Target, the bacterial ribonuclease VapC: MVRALFDTNILIDYLSGILQAKKELAHYEYRAISTITWMEVMVGAQPDDEAAIRGWLASFDVLELDSQIADRAVAIRRTKKLRLPDAIVRATAQVHSLLLVSRNTKDFSADEPGIRVPYKV

Starting binder, a nanobody numbered sequentially along its chain: EVQLVESGGGLVQPGGSLRLSCAASGFSSRGSTLAWFRQAPGKEREFVAESFLEGQTFYGASVVGRFTMSRDDSKNTVYLQMNSLRAEDTAVYYCAAWPPGSPPRFYSYWGQGTLVTVSS

Backbone model:
């Protein structure tokens, strides 16, 4: 049973109607996001869509930024030159032993263990 | 004009079953993403289920294993079979649609809702 954490770009693709994102999300029975991703999606929500998007986001397991994740994110930021939001997302996946699903190939390599890059747009 | 009309709501006892229907007009359900949402009094809207293609359905955690969404694109109709109903399932249930080429909105079209009450 594969348990996945989705980066913001996958959710934004889904909300934009991109077929590959819809197919990717449909592969998982357990879906998680970090608080960073929740915030980034909600920042972009139009007022008329907010209630529906919030309800849809609640169908994910929204994993909070705790001290363990924060410590891991600091270590990642120091060694991999990720921007702090991306470091938090990566740390969340690592601490919870989740597959990180993202299109961000500049910061996340598909060759690394625990990273999945499912499609290109 | 796009319309979504839900039906099949009503009063049911805990543990019971109910089947909701949603008749779509003004667009083709084939090729559209279709969903059910619900909203209980005083609560935020909750995602229930969505179907991208026939046979591909994703469910909210609170209903998985109890609810089954289906679609019949030849009839432009969406269904929600609700089993093992609980008091927490009491809500107005909304059908929603996201056709290709619709405005860049998260679910462009919504029905008026049908009330489901689960009470002994």
């Amino acid at each position: 049973m594969v348990r996945a954490l989705f980066d913001t770009n996958i959710l934004i693709d889904y909300l934009s109607g991109i077929l590959q994102a819809k197919k990717e999300l449909a592969h998982y029975e357990y879906r998680a996001i970090s608080t960073i991703t929740w915030m980034e999606v909600m920042v972009g929500a139009q007022p008329d869509d907010e209630a529906a998007i919030r309800g849809w986001l609640a169908s994910f397991d929204v994993l909070e930024l705790d001290s363990q994740i924060a410590d891991r994110a600091v270590a990642i930021r120091r060694t991999k030159k990720l921007r702090l939001p991306d470091a938090i997302v990566r740390a969340t996946a690592q601490v919870h032993s989740l597959l990180l699903v993202s299109r961000n190939t500049k910061d996340f390599s598909a060759d690394e263990p625990g990273i999945r890059v499912p499609y290109k747009v | 004009e796009v319309q979504l009309v839900e039906s099949g709501g009503g009063l049911v006892q805990p543990g019971g079953s109910l089947r909701l229907s949603c008749a779509a007009s003004g667009f083709s359900s084939r090729g559209s993403t279709l969903a059910w949402f619900r909203q209980a009094p005083g609560k935020e809207r909750e995602f229930v289920a969505e179907s991208f293609l026939e046979g591909q359905t994703f469910y909210g955690a609170s209903v998985v294993g109890r609810f089954t969404m289906s679609r019949d694109d030849s009839k432009n109709t969406v269904y929600l079979q609700m089993n093992s109903l609980r008091a927490e399932d009491t809500a107005v249930y909304y059908c929603a649609a996201w056709p290709p080429g619709s405005p860049p909105r998260f679910y462009s079209y919504w029905g008026q809702g049908t009330l489901v009450t689960v009470s002994s």

The site on VapC was largely helical. One part ran from Tyr14 to Ala26 and included Leu15, Leu19 and the basic pair Lys22 and Lys23, with Arg31 on a nearby strand. The other ran from Asp48 to Ser59 and included Asp49, Ala52, Ile53 and Trp56. All structures and binding outcomes described here were computed, not measured.

In the starting nanobody, Phe106 of CDR3 spanned both parts of the site, while Trp98 and Arg105 of the same loop met the target's Leu15 region and Asp49, respectively. CDR2 contributed Glu50, Phe52 and Phe58, CDR1 contributed Thr33, and framework residues rested against the target's Ala51, Ala52 and Trp56. Each step altered the best design so far, called the template.

The first step combined F52Y and F106Y, and the variant's predicted affinity fell far behind the template's. Phe52 had rested on the target's Leu19, Lys22 and Lys23, and Phe106 on its Tyr14, Leu15, Asp49, Ala52, Ile53 and Trp56. Each ring gained a hydroxyl, which needs room and a polar partner. The variant could not be placed reliably, so neither replacement could be singled out.

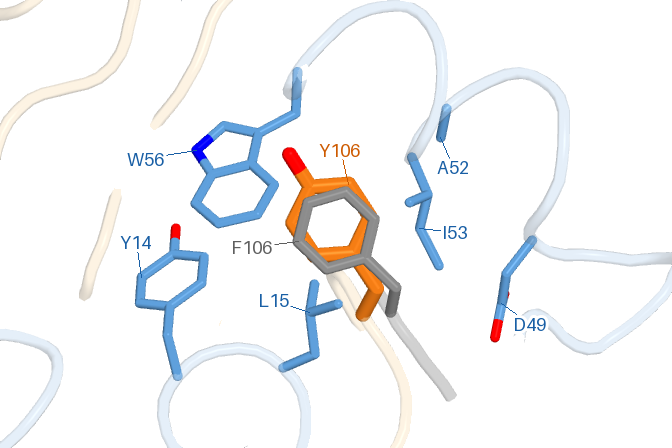
F106Y beside the target's Tyr14, Leu15, Asp49, Ala52, Ile53 and Trp56, with the old side chain gray, the new one orange and target residues blue. Throughout, dashed lines are the polar contacts of just the one model drawn; the text goes by what most predictions agree on, which may be fewer bonds.

The binder with E50L and F106H was predicted to underperform the template by a wide margin. No dependable complex emerged. Leucine could not reproduce the hydrogen bond from Glu50 to the target's Tyr14, and histidine offered a smaller, more polar ring to the mostly nonpolar surroundings of position 106. Either change may have been costly.

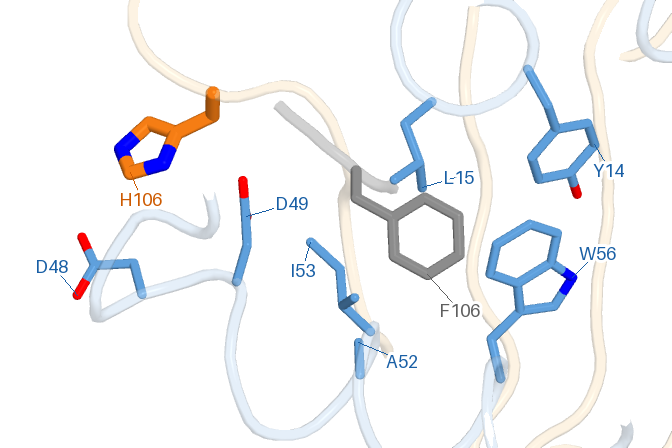
F106H laid onto the template's pose, near the target's Tyr14, Leu15, Asp49, Ile53 and Trp56.

The pairing of F52E with F106H was a heavy loser for predicted binding. Its position on VapC was also uncertain. Glutamate might have suited the target's Lys22 and Lys23, but it gave up the flat face that had covered their aliphatic stems and Leu19, while histidine again made position 106 more polar.

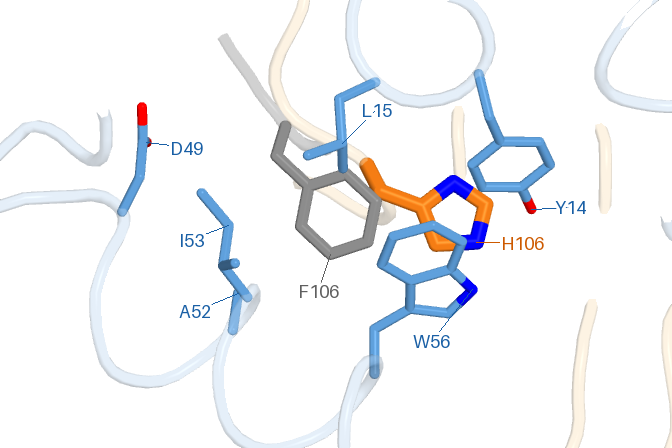
F106H among the target's Tyr14, Leu15, Ala52, Ile53 and Trp56.

As a variant of the template, E50M with F106L was modelled as a far weaker binder, without a settled pose. Both new side chains were hydrophobic, but methionine lacked the carboxylate that had bonded to the target's Tyr14, and leucine lacked the breadth of a ring. Nonpolar character alone did not seem to be enough.

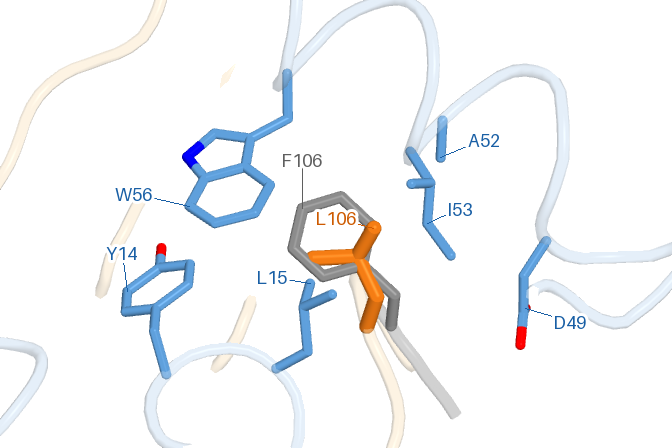
F106L with the target's Tyr14, Leu15, Ala52, Ile53 and Trp56.

With T33E and F58E, computed binding came out much weaker than for the template. Thr33 had hydrogen-bonded to the target's Lys22, and Phe58 had leaned on its Arg31. Acids looked complementary to both, yet no trustworthy arrangement was found. A glutamate's reach may have been unsuitable at 33, or nonpolar surface may have been missed at 58.

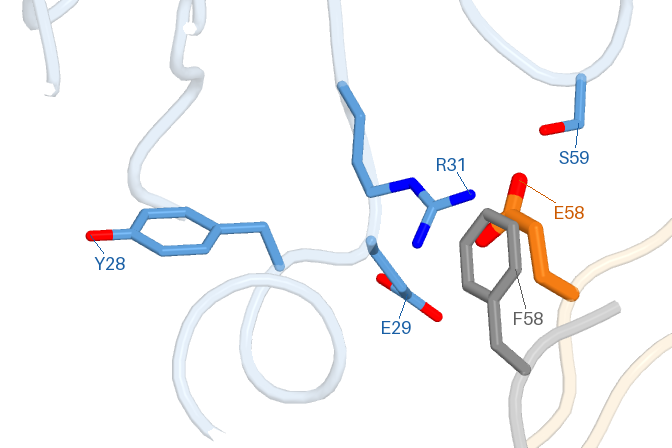
F58E near the target's Tyr28, Glu29, Arg31 and Ser59.

Following G31N, T33D and F58L, VapC was predicted to be bound better than by the template. Aspartate, shorter than glutamate, turned the hydrogen bond with the target's Lys22 into a salt bridge. Leu58 kept the contact with Arg31 and added Leu25 and Ala26, natural partners for an aliphatic side chain. The binder's Asn31 made no lasting contact. Elsewhere, its Leu53 reached the target's Leu19 and its Tyr59 formed a backbone hydrogen bond with Arg31, while Phe106 lost its packing on Asp49. The gain belonged to the three replacements jointly, and all entered the template.

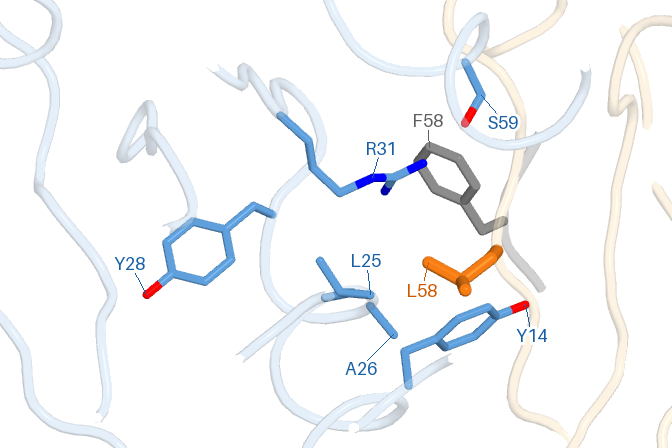
F58L with the target's Tyr14, Leu25, Ala26 and Arg31.

The next step joined F52Q, L58M and R105N, and predicted affinity came out well behind the template's. Gln52 hydrogen-bonded to the backbone of the target's Lys22 and still lay against that residue, but lost the ring's contacts with Leu19, Lys23 and Ala26. Met58 kept Leu25 and Arg31 but not Ala26. Asn105 touched the target's Asp49 without the former salt bridge. The binder's Glu54 gained contact with Lys23, while its Leu53 left Leu19. The new contacts apparently could not repay the lost packing and charge pairing.

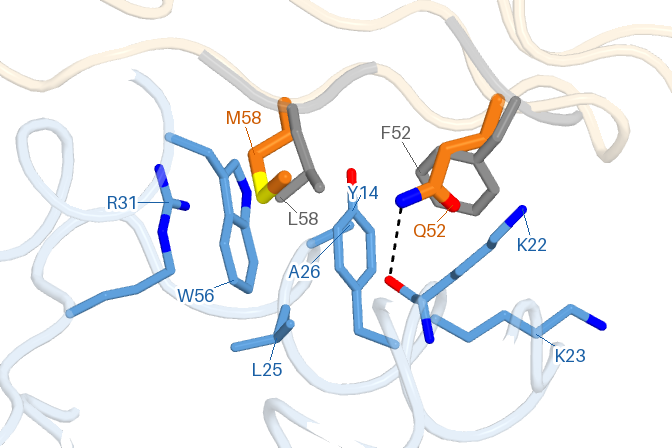
L58M and F52Q near the target's Lys22, Lys23, Leu25, Ala26 and Arg31.

The binder carrying L58N and R105Y was expected to perform far below the template. Asparagine brought a polar amide to the target's Leu25 and Ala26, and tyrosine removed the positive charge facing its Asp48 and Asp49. Both were plausible liabilities, although there was no credible pose in which to examine them.

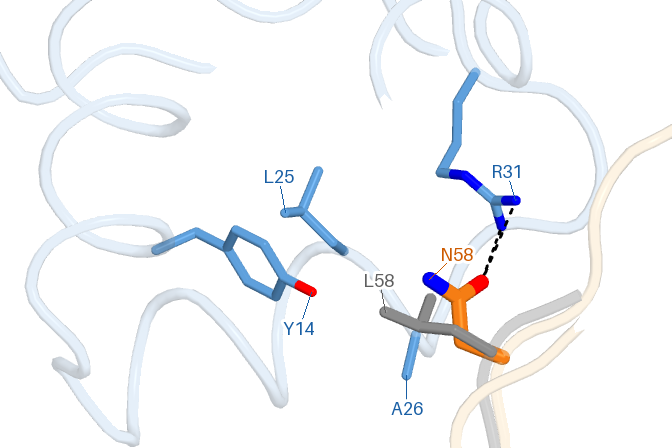
L58N beside the target's Tyr14, Leu25, Ala26 and Arg31.

L58S together with F106L counted as a large loss for predicted binding. The complex was again poorly defined. Both side chains shrank, which probably left less surface against the target's Leu25 and Ala26 at position 58, and against its Leu15, Ile53 and Trp56 at position 106.

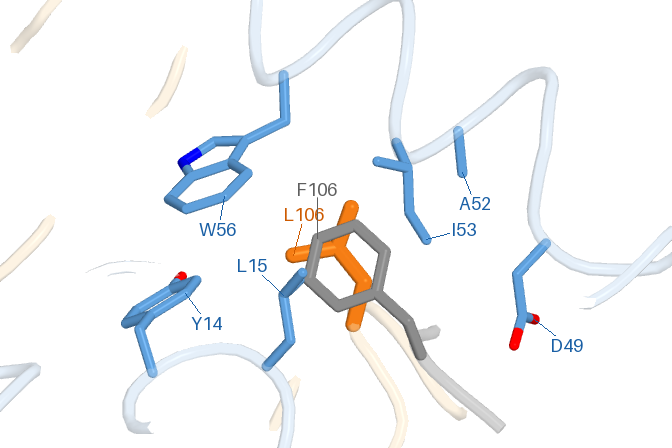
F106L facing the target's Tyr14, Leu15, Ala52, Ile53 and Trp56.

As a variant of the template, S29I with W98R was a stronger binder in the prediction. Trp98 had lain against the target's Tyr14, Leu15 and Gly17. Arg98 instead touched Ser16 and hydrogen-bonded to the backbone of Leu15, a task suited to its long reach and donor groups, although it brought a like charge close to Lys22. The nearby acids of the binder may have softened that repulsion. Ile29, like the serine before it, had no steady partner. Additional contacts joined the binder's Asp33 to Lys22, Leu58 to Tyr14, and Arg105 to the backbone of Asp48. Both replacements were carried forward, their separate contributions unresolved.

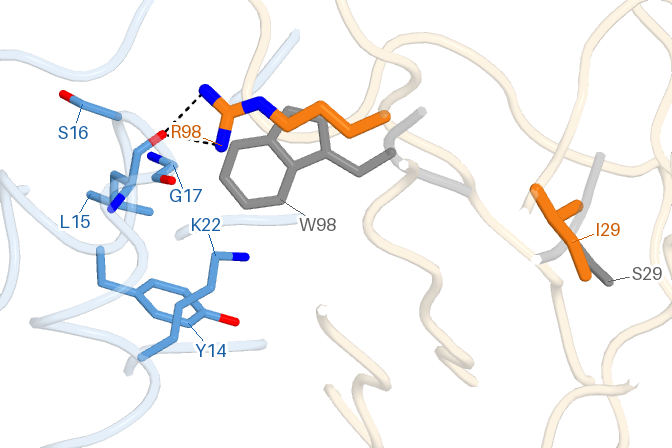
W98R and S29I, shown with the target's Tyr14, Leu15, Ser16, Gly17 and Lys22.

With E54N, R105Q and F106L, modelled binding was far weaker than for the template. No reliable pose was obtained. Glu54 had held no steady contact, but Gln105 could not sustain the salt bridge to the target's Asp49, and Leu106 removed the ring that spanned the site. These two CDR3 changes were the likelier causes.

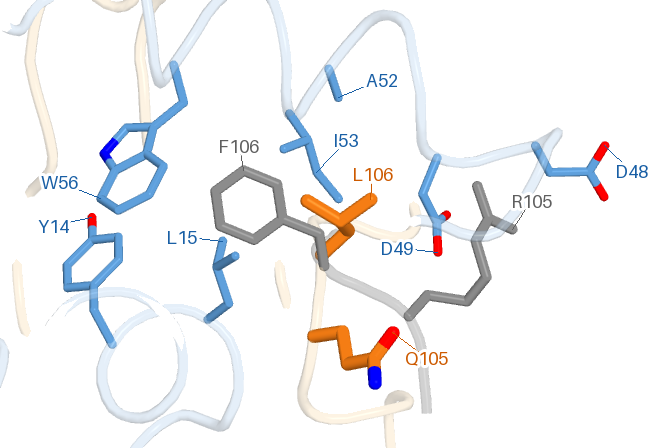
F106L and R105Q near the target's Tyr14, Leu15, Asp48, Asp49 and Trp56.

Following F52L and Y107N, the target was expected to be held much less well than by the template. Tyr107 had only grazed the target's Lys22 and Asp49, whereas Phe52 had covered Leu19, Lys22 and Lys23. Leucine may have been too small a substitute, though Tyr107 could also have supported the shape of CDR3. The uncertain pose left both readings open.

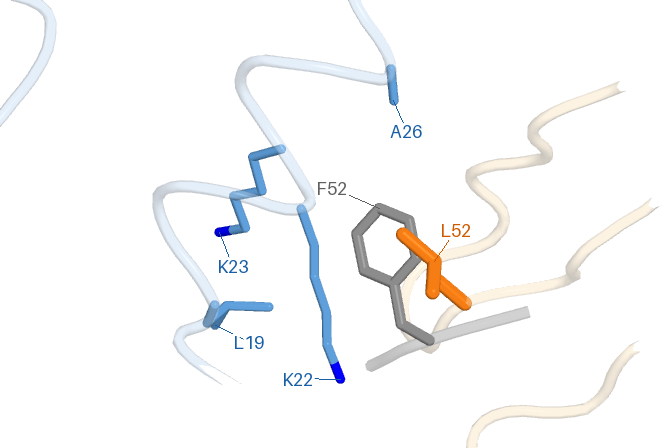
F52L beside the target's Leu19, Lys22, Lys23 and Ala26.

The computed affinity of the D33Y and L58Q variant came out far behind the template's. Tyrosine put a bulky neutral ring in place of the acid paired with the target's Lys22, and glutamine put an amide where Leu58 had met Tyr14, Leu25, Ala26 and Arg31. These mismatches could only be inferred, since the variant had no convincing placement.

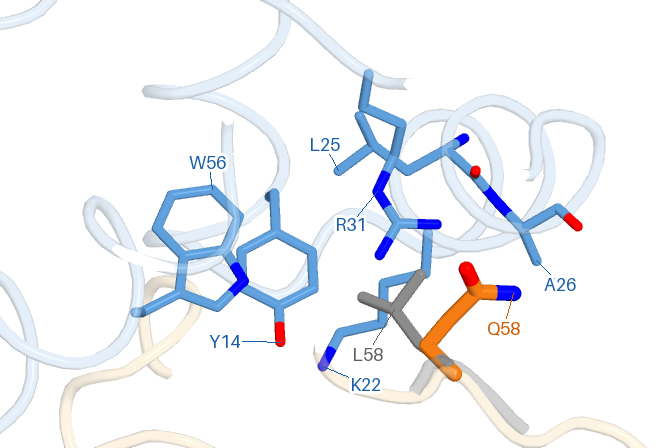
L58Q laid onto the template's pose, near the target's Tyr14, Leu25, Ala26 and Arg31.

The binder with E50L and R98F was predicted to fall far short of the template, and its docking was unresolved. In this template, Glu50 both hydrogen-bonded to the target's Tyr14 and formed a salt bridge with Lys22, while Arg98 bonded to the backbone of Leu15. Neither new side chain could form such bonds, which may have outweighed the removal of a positive charge near Lys22.

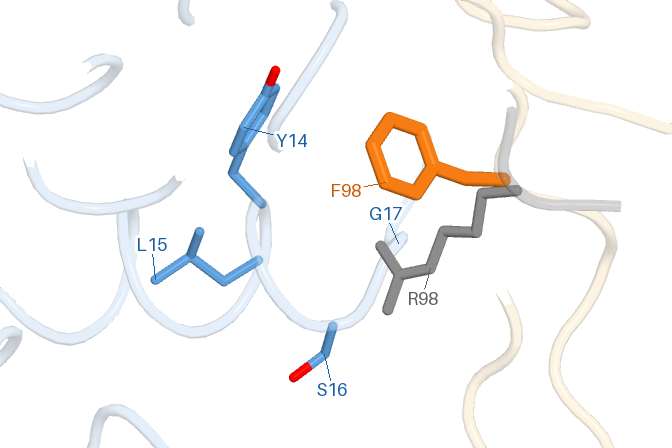
R98F laid onto the template's pose, by the target's Tyr14, Leu15, Ser16 and Gly17.

The combination of P103S and F106Y was a winner for predicted binding. Pro103 had lacked a steady partner, whereas Ser103 hydrogen-bonded to the backbone of the target's Ser16. Tyr106 preserved the phenylalanine's packing and its backbone bond to Asp49, and added a hydrogen bond to Tyr14. The binder's Glu50 lost its salt bridge with Lys22, and Leu58 its contact with Tyr14. Both replacements joined the template. F106Y had also appeared in the unfavorable first step, which suggested that F52Y was responsible there, or that Tyr106 depended on the other changes now present.

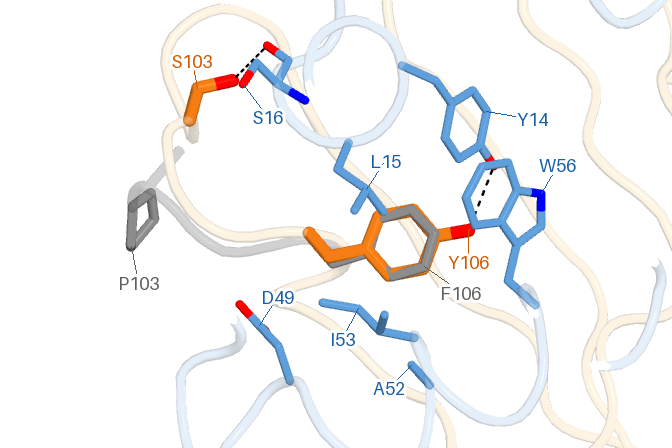
F106Y and P103S with the target's Tyr14, Leu15, Ser16, Asp49 and Trp56.

As a variant of the template, D33K with E50Y and Y106F was computed to be a far weaker binder. It had no assured pose. Lys33 set a positive charge where an acid had paired with the target's Lys22, Tyr50 replaced another acid with a bulky ring, and Phe106 surrendered the hydroxyl bond to Tyr14. Because phenylalanine had served in earlier templates, the changes at 33 and 50 were the stronger suspects.

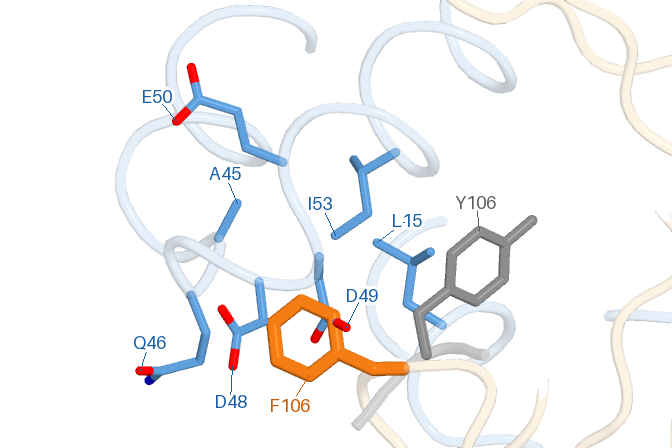
Y106F laid onto the template's pose, near the target's Leu15, Asp48, Asp49 and Ile53.

The best design overall was the one produced by P103S and F106Y, which also retained S29I, G31N, T33D, F58L and W98R. It was predicted to bind far better than the starting nanobody, with a confidently modelled interface.

Its sequence: EVQLVESGGGLVQPGGSLRLSCAASGFSIRNSDLAWFRQAPGKEREFVAESFLEGQTLYGASVVGRFTMSRDDSKNTVYLQMNSLRAEDTAVYYCAARPPGSSPRYYSYWGQGTLVTVSS

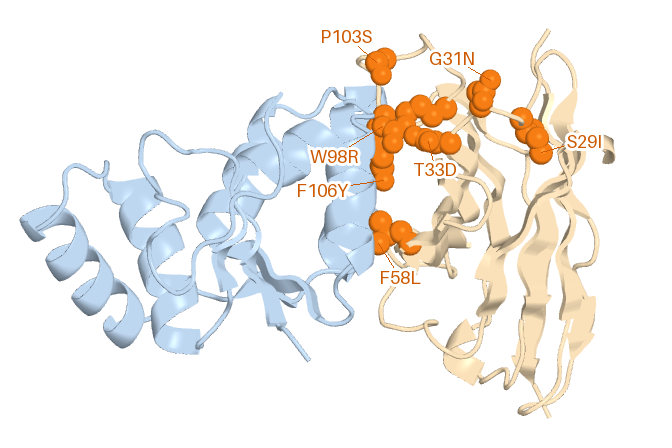
The whole final complex, with VapC pale blue, the binder pale orange, and side chains that differ from the start as orange spheres.

Since replacements were always made in groups, the preferences of VapC could only be inferred. The predictions favored a large aromatic ring at binder position 106, covering the target's Tyr14, Leu15, Ala52, Ile53 and Trp56, with tyrosine adding a bond to Tyr14. They favored phenylalanine at 52, across the target's Leu19, Lys22 and Lys23, and leucine at 58, against Leu25 and Ala26. The binder's framework residues Phe37, Phe47 and Trp110 supplied further packing on Ala52 and Trp56.

Around this packing, the predictions favored aspartate at 33 for the target's Lys22, glutamate at 50 for its Tyr14, and hydrogen-bond donors at 98 and 103, here arginine and serine, for the backbone of Leu15 and Ser16. Ile29 and Asn31 of the binder had no evident role in contact. Arg105 was absent from the final contacts, although every variant that replaced it fared poorly. The changes to avoid, on the same computed evidence, were histidine or leucine at 106, substitutes for Phe52, polar side chains at 58, and loss of the acids at 33 and 50.